# Tuning a nanobody against a LuxR-type helix-turn-helix domain

The target is an HTH LuxR-type domain-containing protein from Actinomycetes, possibly just one domain of it: MVGKPVLDEEDLRLLRLLAAGLPLETVARQLGLSERTVRRRIRAVCDRLGVNAPIQAVVWAVRRGML

The starting binder is a 114-residue nanobody: DVQLQESGGGLVQAGGSLRLSCAASGSISSFDGVGWWRQAPGKEREFVARINSDGVIRLADSVKGRFTISIDSAENTLALQMNRLKPEDTAVYYCFAGNVYEYWGQGTQVTVSS

Predicted complex (target, then binder):
């Protein structure tokens, strides 16, 4: 079975906005989501990557050429 | 590619225990991390437990002190020991393995009756 990319396009869009240093209010508005939903999605990304903080998820993706 | 197969699910009374196993077709040590997620009816899939390649373990707060995650290198299996089970633990449990790709098992049902 071929695996799926651990970060899909929605995840990458979220991480790019975080990498730009935007406040969560702005990230939520640009994605058309509530801040609560944005926080939940960030937590889920971190859990899938095995990291503890959003900056670590950004670093993870940058190091692998995904951003 | 990698295949993951869960086993050990079932029906158990509250306060009981179950042990889930996940057999992997590829070496578990080749992933950045392996773990368990679960999904209850009408809810999003949620994190349960993970072991990273450096040996660091993370457990969700809701299962801390009750669940234990481990790897059996000789059998190339991931295990989840679930003790003091509650009805709230009722869900389909999925084995997860990840690097730049993610791999999921088919899921095993755990049902905890009151």

The site combines the target's N-terminal tail (Met1 to Val6), a helix end (Cys46 to Leu49), the following loop (Gly50 to Asn52), and helical Trp60 and Arg64. The nanobody's CDR3 runs along the tail, while its framework and CDR2 meet the helix end and loop. Numbering is sequential along each chain and follows no antibody scheme.

All structures and binding effects here are inferred by computation, and none has been measured. Each mutant is built on, and compared with, the best design so far, called the current lead.

## CDR3 along the tail, with flanking CDR1 and CDR2 contacts

The first mutant combines D32N, R50F and N99D, and our model estimates that it sharply diminishes binding. In the starting binder, Asp32 forms a salt bridge with target Arg64, Arg50 hydrogen-bonds to the backbone of target Arg48 and Leu49, and Asn99 grazes target Val6 and Trp60. The mutant cannot be placed reliably. Losing those polar contacts may matter, but no single edit can be blamed.

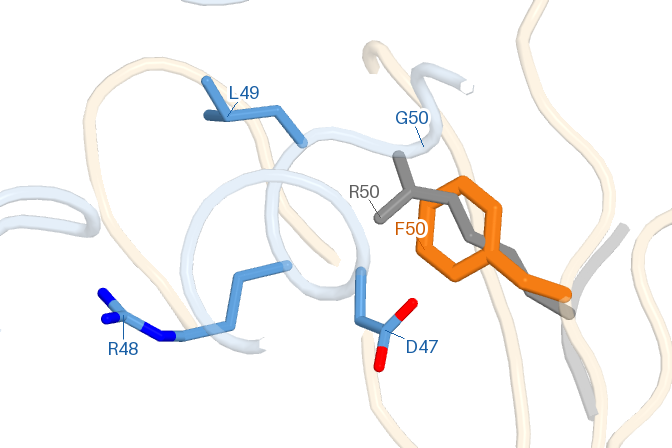
R50F is shown with the old side chain in gray, the new one in orange, and target Asp47 to Gly50 in blue. Each close-up shows one of several predicted models, with close polar atoms joined by dashes; a bond that most other predictions lack is treated as absent in the text.

For the binder carrying V100W, predicted association is disfavored relative to the current lead. Val100 makes a backbone hydrogen bond with target Val6 and rests against target Trp60 and Arg64. Tryptophan keeps the bond and the Arg64 contact but trades Trp60 for target Met66, suggesting that compact valine fits this surface better.

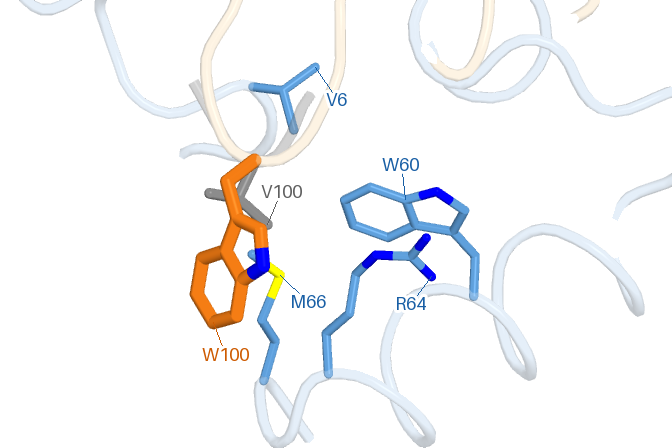
V100W beside target Val6, Trp60, Arg64 and Met66.

With F96Y, E102Q and Y103F installed, the nanobody is expected to be a better binder, and it becomes the current lead. Tyr96 still lies against target Arg48 and adds a hydrogen bond to its backbone. Gln102 gives up glutamate's salt bridge to that arginine, keeps its contacts with target Lys4 and Val6, and gains a hydrogen bond to the backbone of target Pro5.

Phe103 covers target Gly3 as tyrosine does, while binder Tyr101 loses touch with target Pro5. The new hydrogen bonds plausibly outweigh the losses, though the credit belongs to the edits as a group.

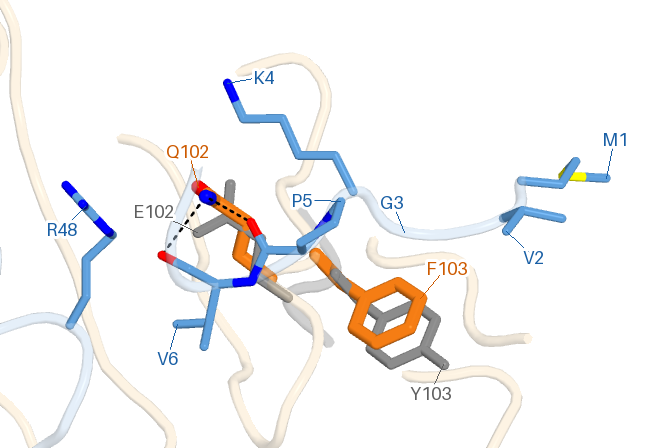
E102Q and Y103F with target Met1 to Val6 and Arg48.

Our model estimates that D32M, R58A and Q102D together weaken binding greatly. In the current lead, Asp32 only brushes the target, Arg58 pairs with target Asp47, and Gln102 holds the tail. No dependable complex emerges for the mutant. Alanine cannot form the salt bridge and aspartate lacks glutamine's hydrogen-bond donor, so either could contribute.

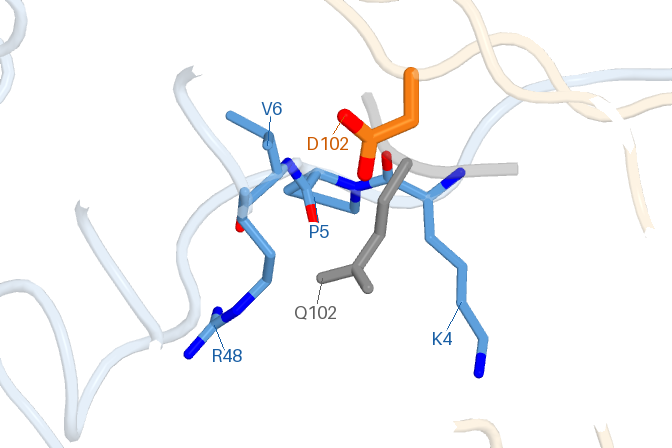
Q102D near target Lys4, Pro5, Val6 and Arg48.

For the Y101I mutant, modelled association is strongly disfavored. Isoleucine retains tyrosine's packing against target Gly3 and Lys4 and adds Pro5, so the local contacts do not explain the drop. Elsewhere, binder Asp1 loses its hydrogen bond to target Val2, and binder Glu44 and Arg50 lose salt bridges to target Arg40 and Asp47. Binder Asp32 and Arg50 gain other polar contacts, which suggests a broader shift in the fit.

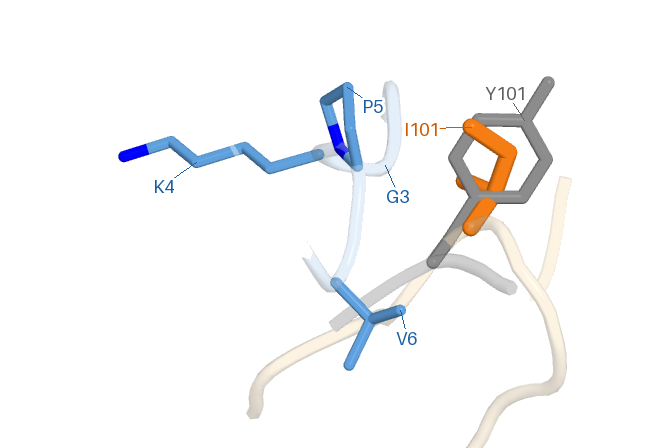
Y101I alongside target Gly3 to Val6.

With N52Q installed, the nanobody is predicted to bind better, and the edit is carried forward. Binder Asn52 hydrogen-bonds to the backbone of target Gly50, whereas the longer glutamine only skims target Gly50 and the target's own Asn52. These contacts offer no clear reason for the gain.

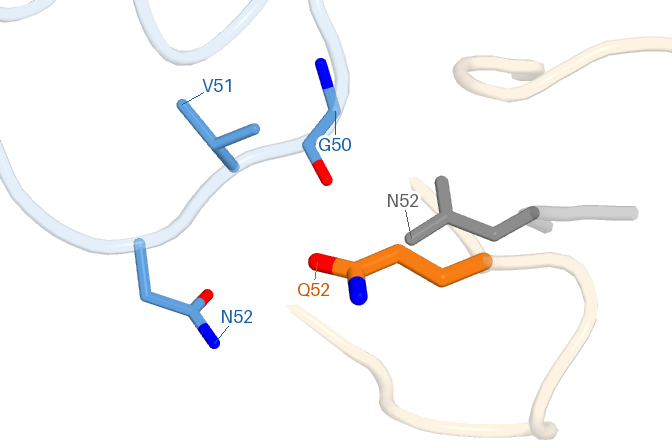
Binder edit N52Q beside target Gly50, Val51 and Asn52.

Our model estimates that F103L cuts binding severely. Phe103 lies against target Gly3, and the leucine mutant has no trustworthy placement. Glycine leaves its backbone exposed, and a flat ring, whether phenylalanine or tyrosine, probably covers it better than a branched side chain.

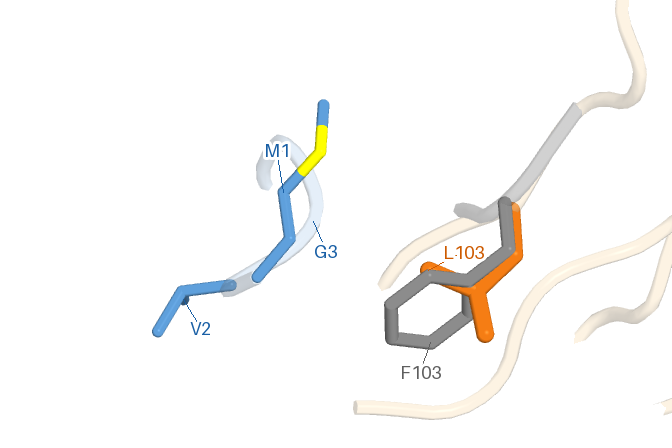
F103L laid onto the earlier design's pose, with target Met1, Val2 and Gly3.

## Around the helix end and its loop

For the binder carrying R58D, computed association falls far below that of the current lead. Arg58 touches target Arg43 and Asp47, forming a salt bridge with the latter despite the nearby positive charge. The mutant yields no reliable complex. An aspartate might seem to suit target Arg43, but repulsion from Asp47 may dominate.

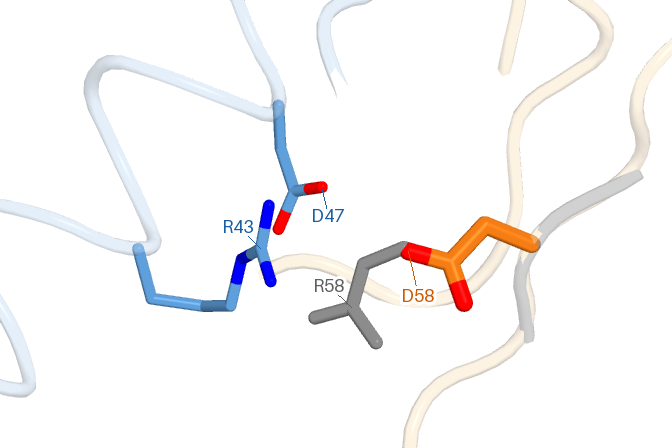
R58D overlaid on the earlier design's pose, with target Arg43 and Asp47.

With G33V in place, the nanobody is expected to be a superior binder, and this mutant becomes the current lead. Gly33 hardly reaches the helix end, while valine packs against target Leu49 and Gly50, probably filling spare room with nonpolar surface. Binder Asp1 also gains packing on target Val2, and binder Arg58 no longer sits close to target Arg43. Binder Trp37 and Arg50 lose packing on target Ala44 and Gly50, respectively.

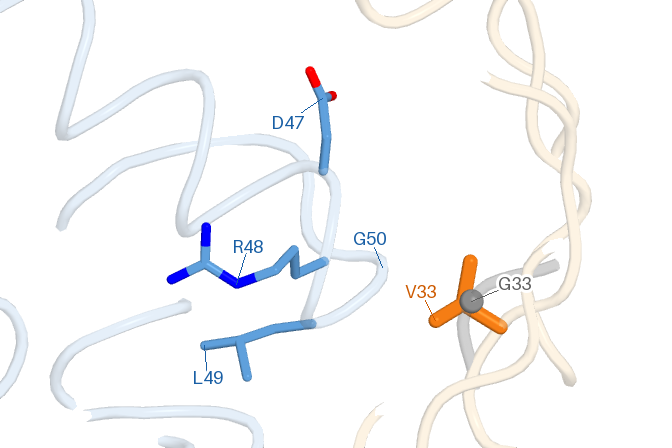
G33V facing target Asp47, Arg48, Leu49 and Gly50.

Our model estimates that R58I leaves binding about the same, so arginine stays. In this lead Arg58 has no persistent target contact, and isoleucine merely grazes target Asn52. A positive charge therefore looks dispensable here, although the aspartate mutant comes from an earlier lead and is not directly comparable.

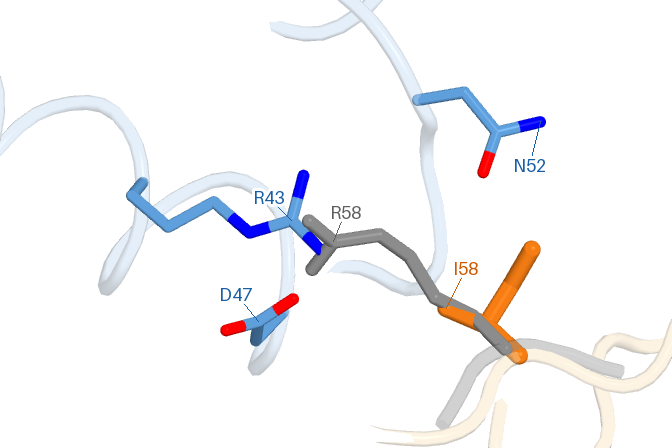
R58I with target Arg43, Asp47 and Asn52.

For the V33W mutant, predicted association is heavily disfavored. Valine sits against target Leu49 and Gly50, and with tryptophan the model finds no convincing arrangement. The indole is probably too large for the space that valine fills.

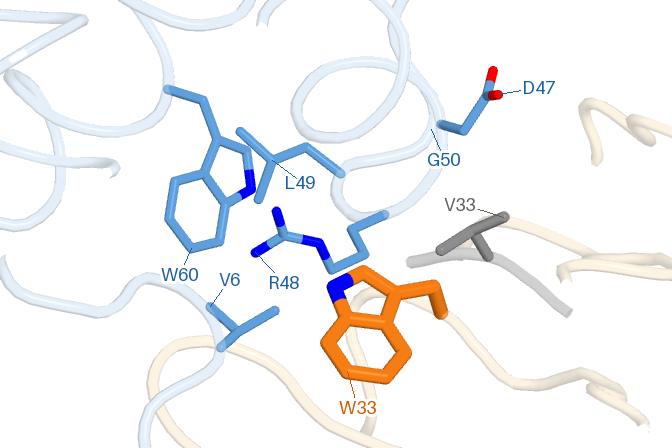
V33W among target Val6, Asp47 to Gly50, and Trp60.

With N99W installed, the nanobody is expected to be a far poorer binder. Asn99 makes only glancing contact with target Val6 and Trp60, yet the mutant cannot be positioned with confidence. Light contact need not mean free space, and the asparagine may also help shape CDR3.

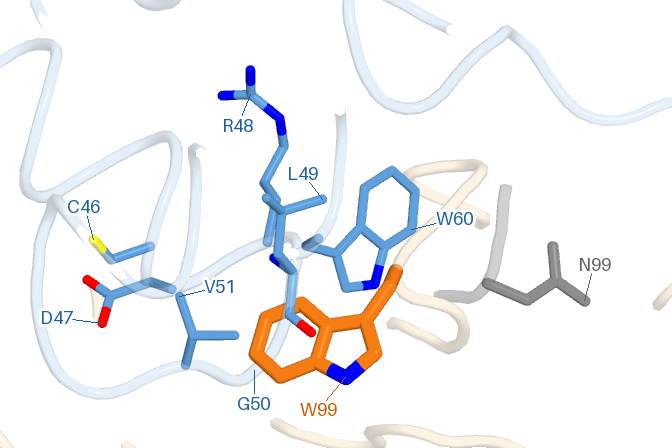
N99W laid onto the earlier design's pose, with target Cys46 to Val51 and Trp60.

Our model estimates that R50H makes little difference to binding, and it is not adopted. In the current lead, Arg50 packs and forms a salt bridge with target Asp47, and hydrogen-bonds to target Asn52 and the Val51 backbone. Histidine keeps the packing and bonds to the Asp47 backbone instead. Binder Gln52, which in this lead bonds to the backbone of target Gly50, switches to target Asn52. One polar network seems to substitute for another.

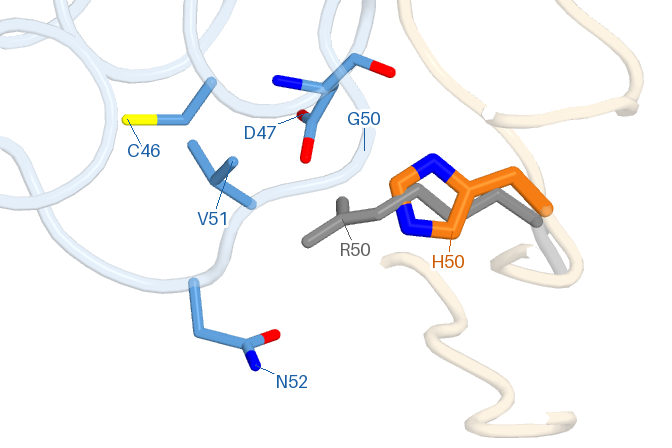
R50H near target Cys46, Asp47 and Gly50 to Asn52.

For the binder carrying N99L, modelled association is much less favorable. Leucine brushes target Val6 but loses asparagine's faint contact with Trp60, and binder Asp1 lets go of target Met1 and Val2. As with tryptophan, a larger, hydrophobic residue may disturb how CDR3 seats the tail.

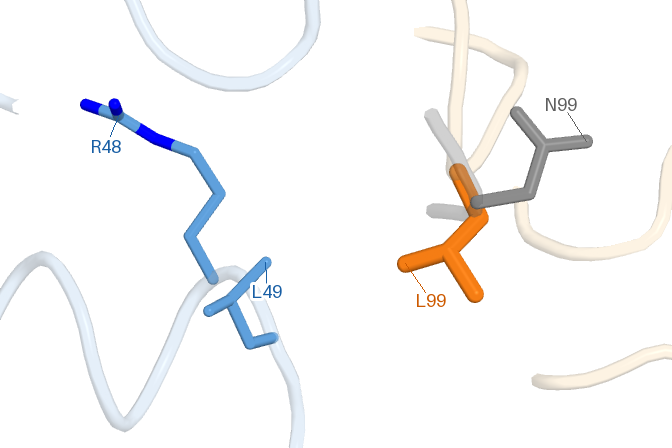
N99L with target Arg48 and Leu49.

With R50I installed, the nanobody is predicted to be an inferior binder. Isoleucine scarcely reaches target Asp47 and replaces none of arginine's polar bonds, while binder Arg58 ends up near the like charge of target Arg43. Set beside histidine, this suggests that the position prefers a polar side chain.

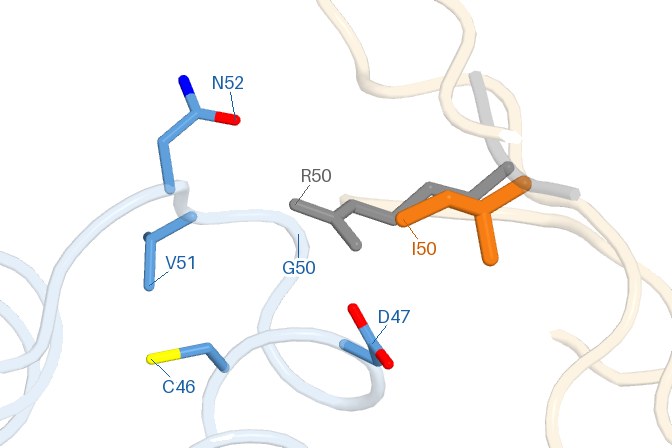
R50I near target Cys46, Asp47 and Gly50 to Asn52.

Our model estimates that V33I diminishes binding. Isoleucine keeps valine's contacts with target Leu49 and Gly50 and adds Arg48, but binder Arg50 shifts its packing from target Asp47 to Gly50. Even one extra carbon may crowd the neighborhood.

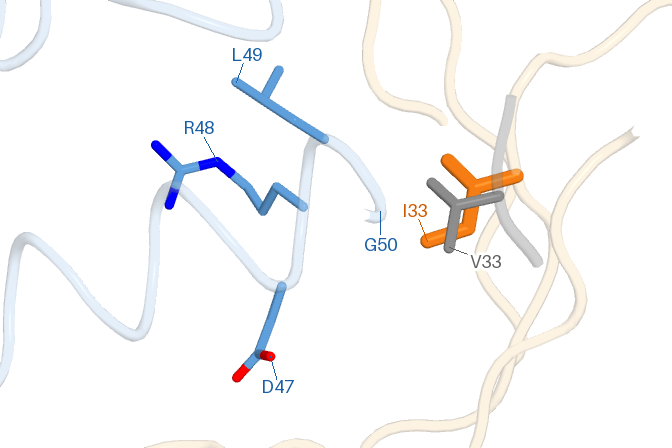
V33I facing target Asp47 to Gly50.

## The Trp60 surface and neighboring contacts

For the D32Y mutant, predicted association is on par with the current lead, which keeps aspartate. Asp32 lightly touches target Leu49, Trp60 and Arg64, whereas tyrosine settles against Trp60. Binder Trp37 gains packing on target Ala44, and binder Glu44 pairs with target Arg40. The added contacts bring no clear computed benefit.

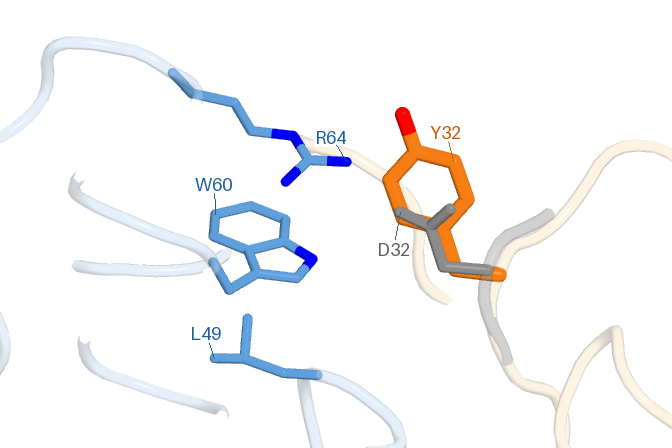
D32Y beside target Leu49, Trp60 and Arg64.

With R50E installed, the nanobody is expected to be a roughly equivalent binder, and the lead is unchanged. Glutamate loses arginine's bonds and puts a negative charge near target Asp47. A new salt bridge from binder Glu44 to target Arg40 and a hydrogen bond from binder Gln52 to target Asn52 may compensate. Polarity appears to matter more than charge at binder position 50.

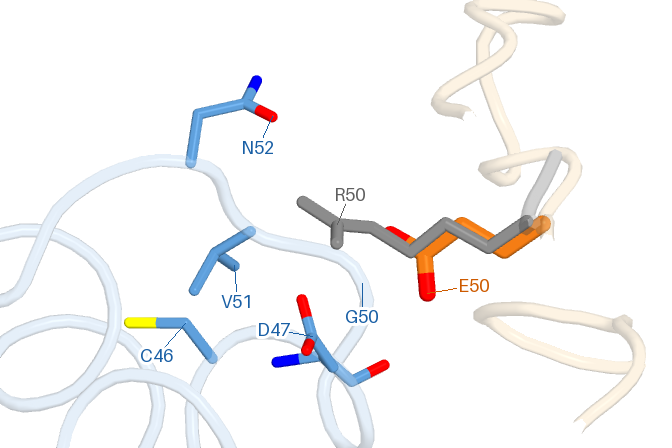
R50E near target Cys46, Asp47 and Gly50 to Asn52.

Our model estimates that V33I, Y96I and Y101F together reduce binding drastically. No reliable complex is available to inspect. Isoleucine cannot reproduce Tyr96's hydrogen bond to the backbone of target Arg48, and Y101F removes a hydroxyl from the ring lying on target Gly3 and Lys4. V33I is unfavorable alone, but the shares of the other edits cannot be separated.

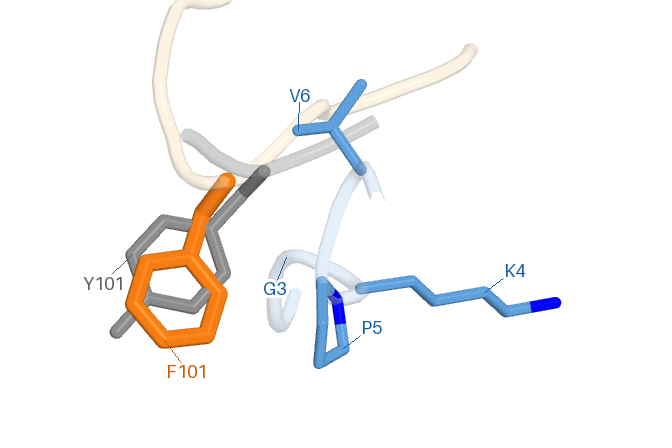
Y101F alongside target Gly3 to Val6.

## The interface as a whole

The best design is the lead established by G33V, which carries G33V, N52Q, F96Y, E102Q and Y103F. It is predicted to bind far better than the starting nanobody, and its interface is modelled with confidence.

Its sequence is: DVQLQESGGGLVQAGGSLRLSCAASGSISSFDVVGWWRQAPGKEREFVARIQSDGVIRLADSVKGRFTISIDSAENTLALQMNRLKPEDTAVYYCYAGNVYQFWGQGTQVTVSS

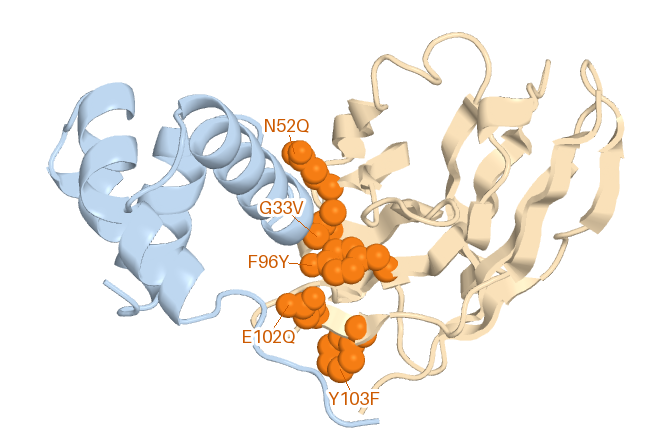
The final complex, with the target in pale blue, the binder in pale orange, and side chains that differ from the start as orange spheres.

Along the target's tail, the predictions favor a CDR3 that pairs backbone to backbone through binder positions 100 and 102, with binder Asp1 holding the tip. They favor compact valine at 100 and aromatic rings at 101 and 103. Tyr96 and Gln102 offer hydrogen bonds to the target backbone, though their support comes only as a set with Phe103.

At the helix end, binder Trp37 and Phe47 rest on target Asp47. The predictions favor valine at binder position 33 against target Leu49 and Gly50, glutamine at 52, and a polar residue at 50, where arginine, histidine and glutamate fare similarly. Tyrosine at 32 and isoleucine at 58 are tolerated without clear gain.

In the binder, the predictions argue against going larger than valine at 33 or using isoleucine at 50, aspartate at 58 or tryptophan at 100. They also disfavor branched aliphatic replacements for the rings at 101 and 103, and bulky hydrophobic replacements for Asn99, however little it seems to touch the target.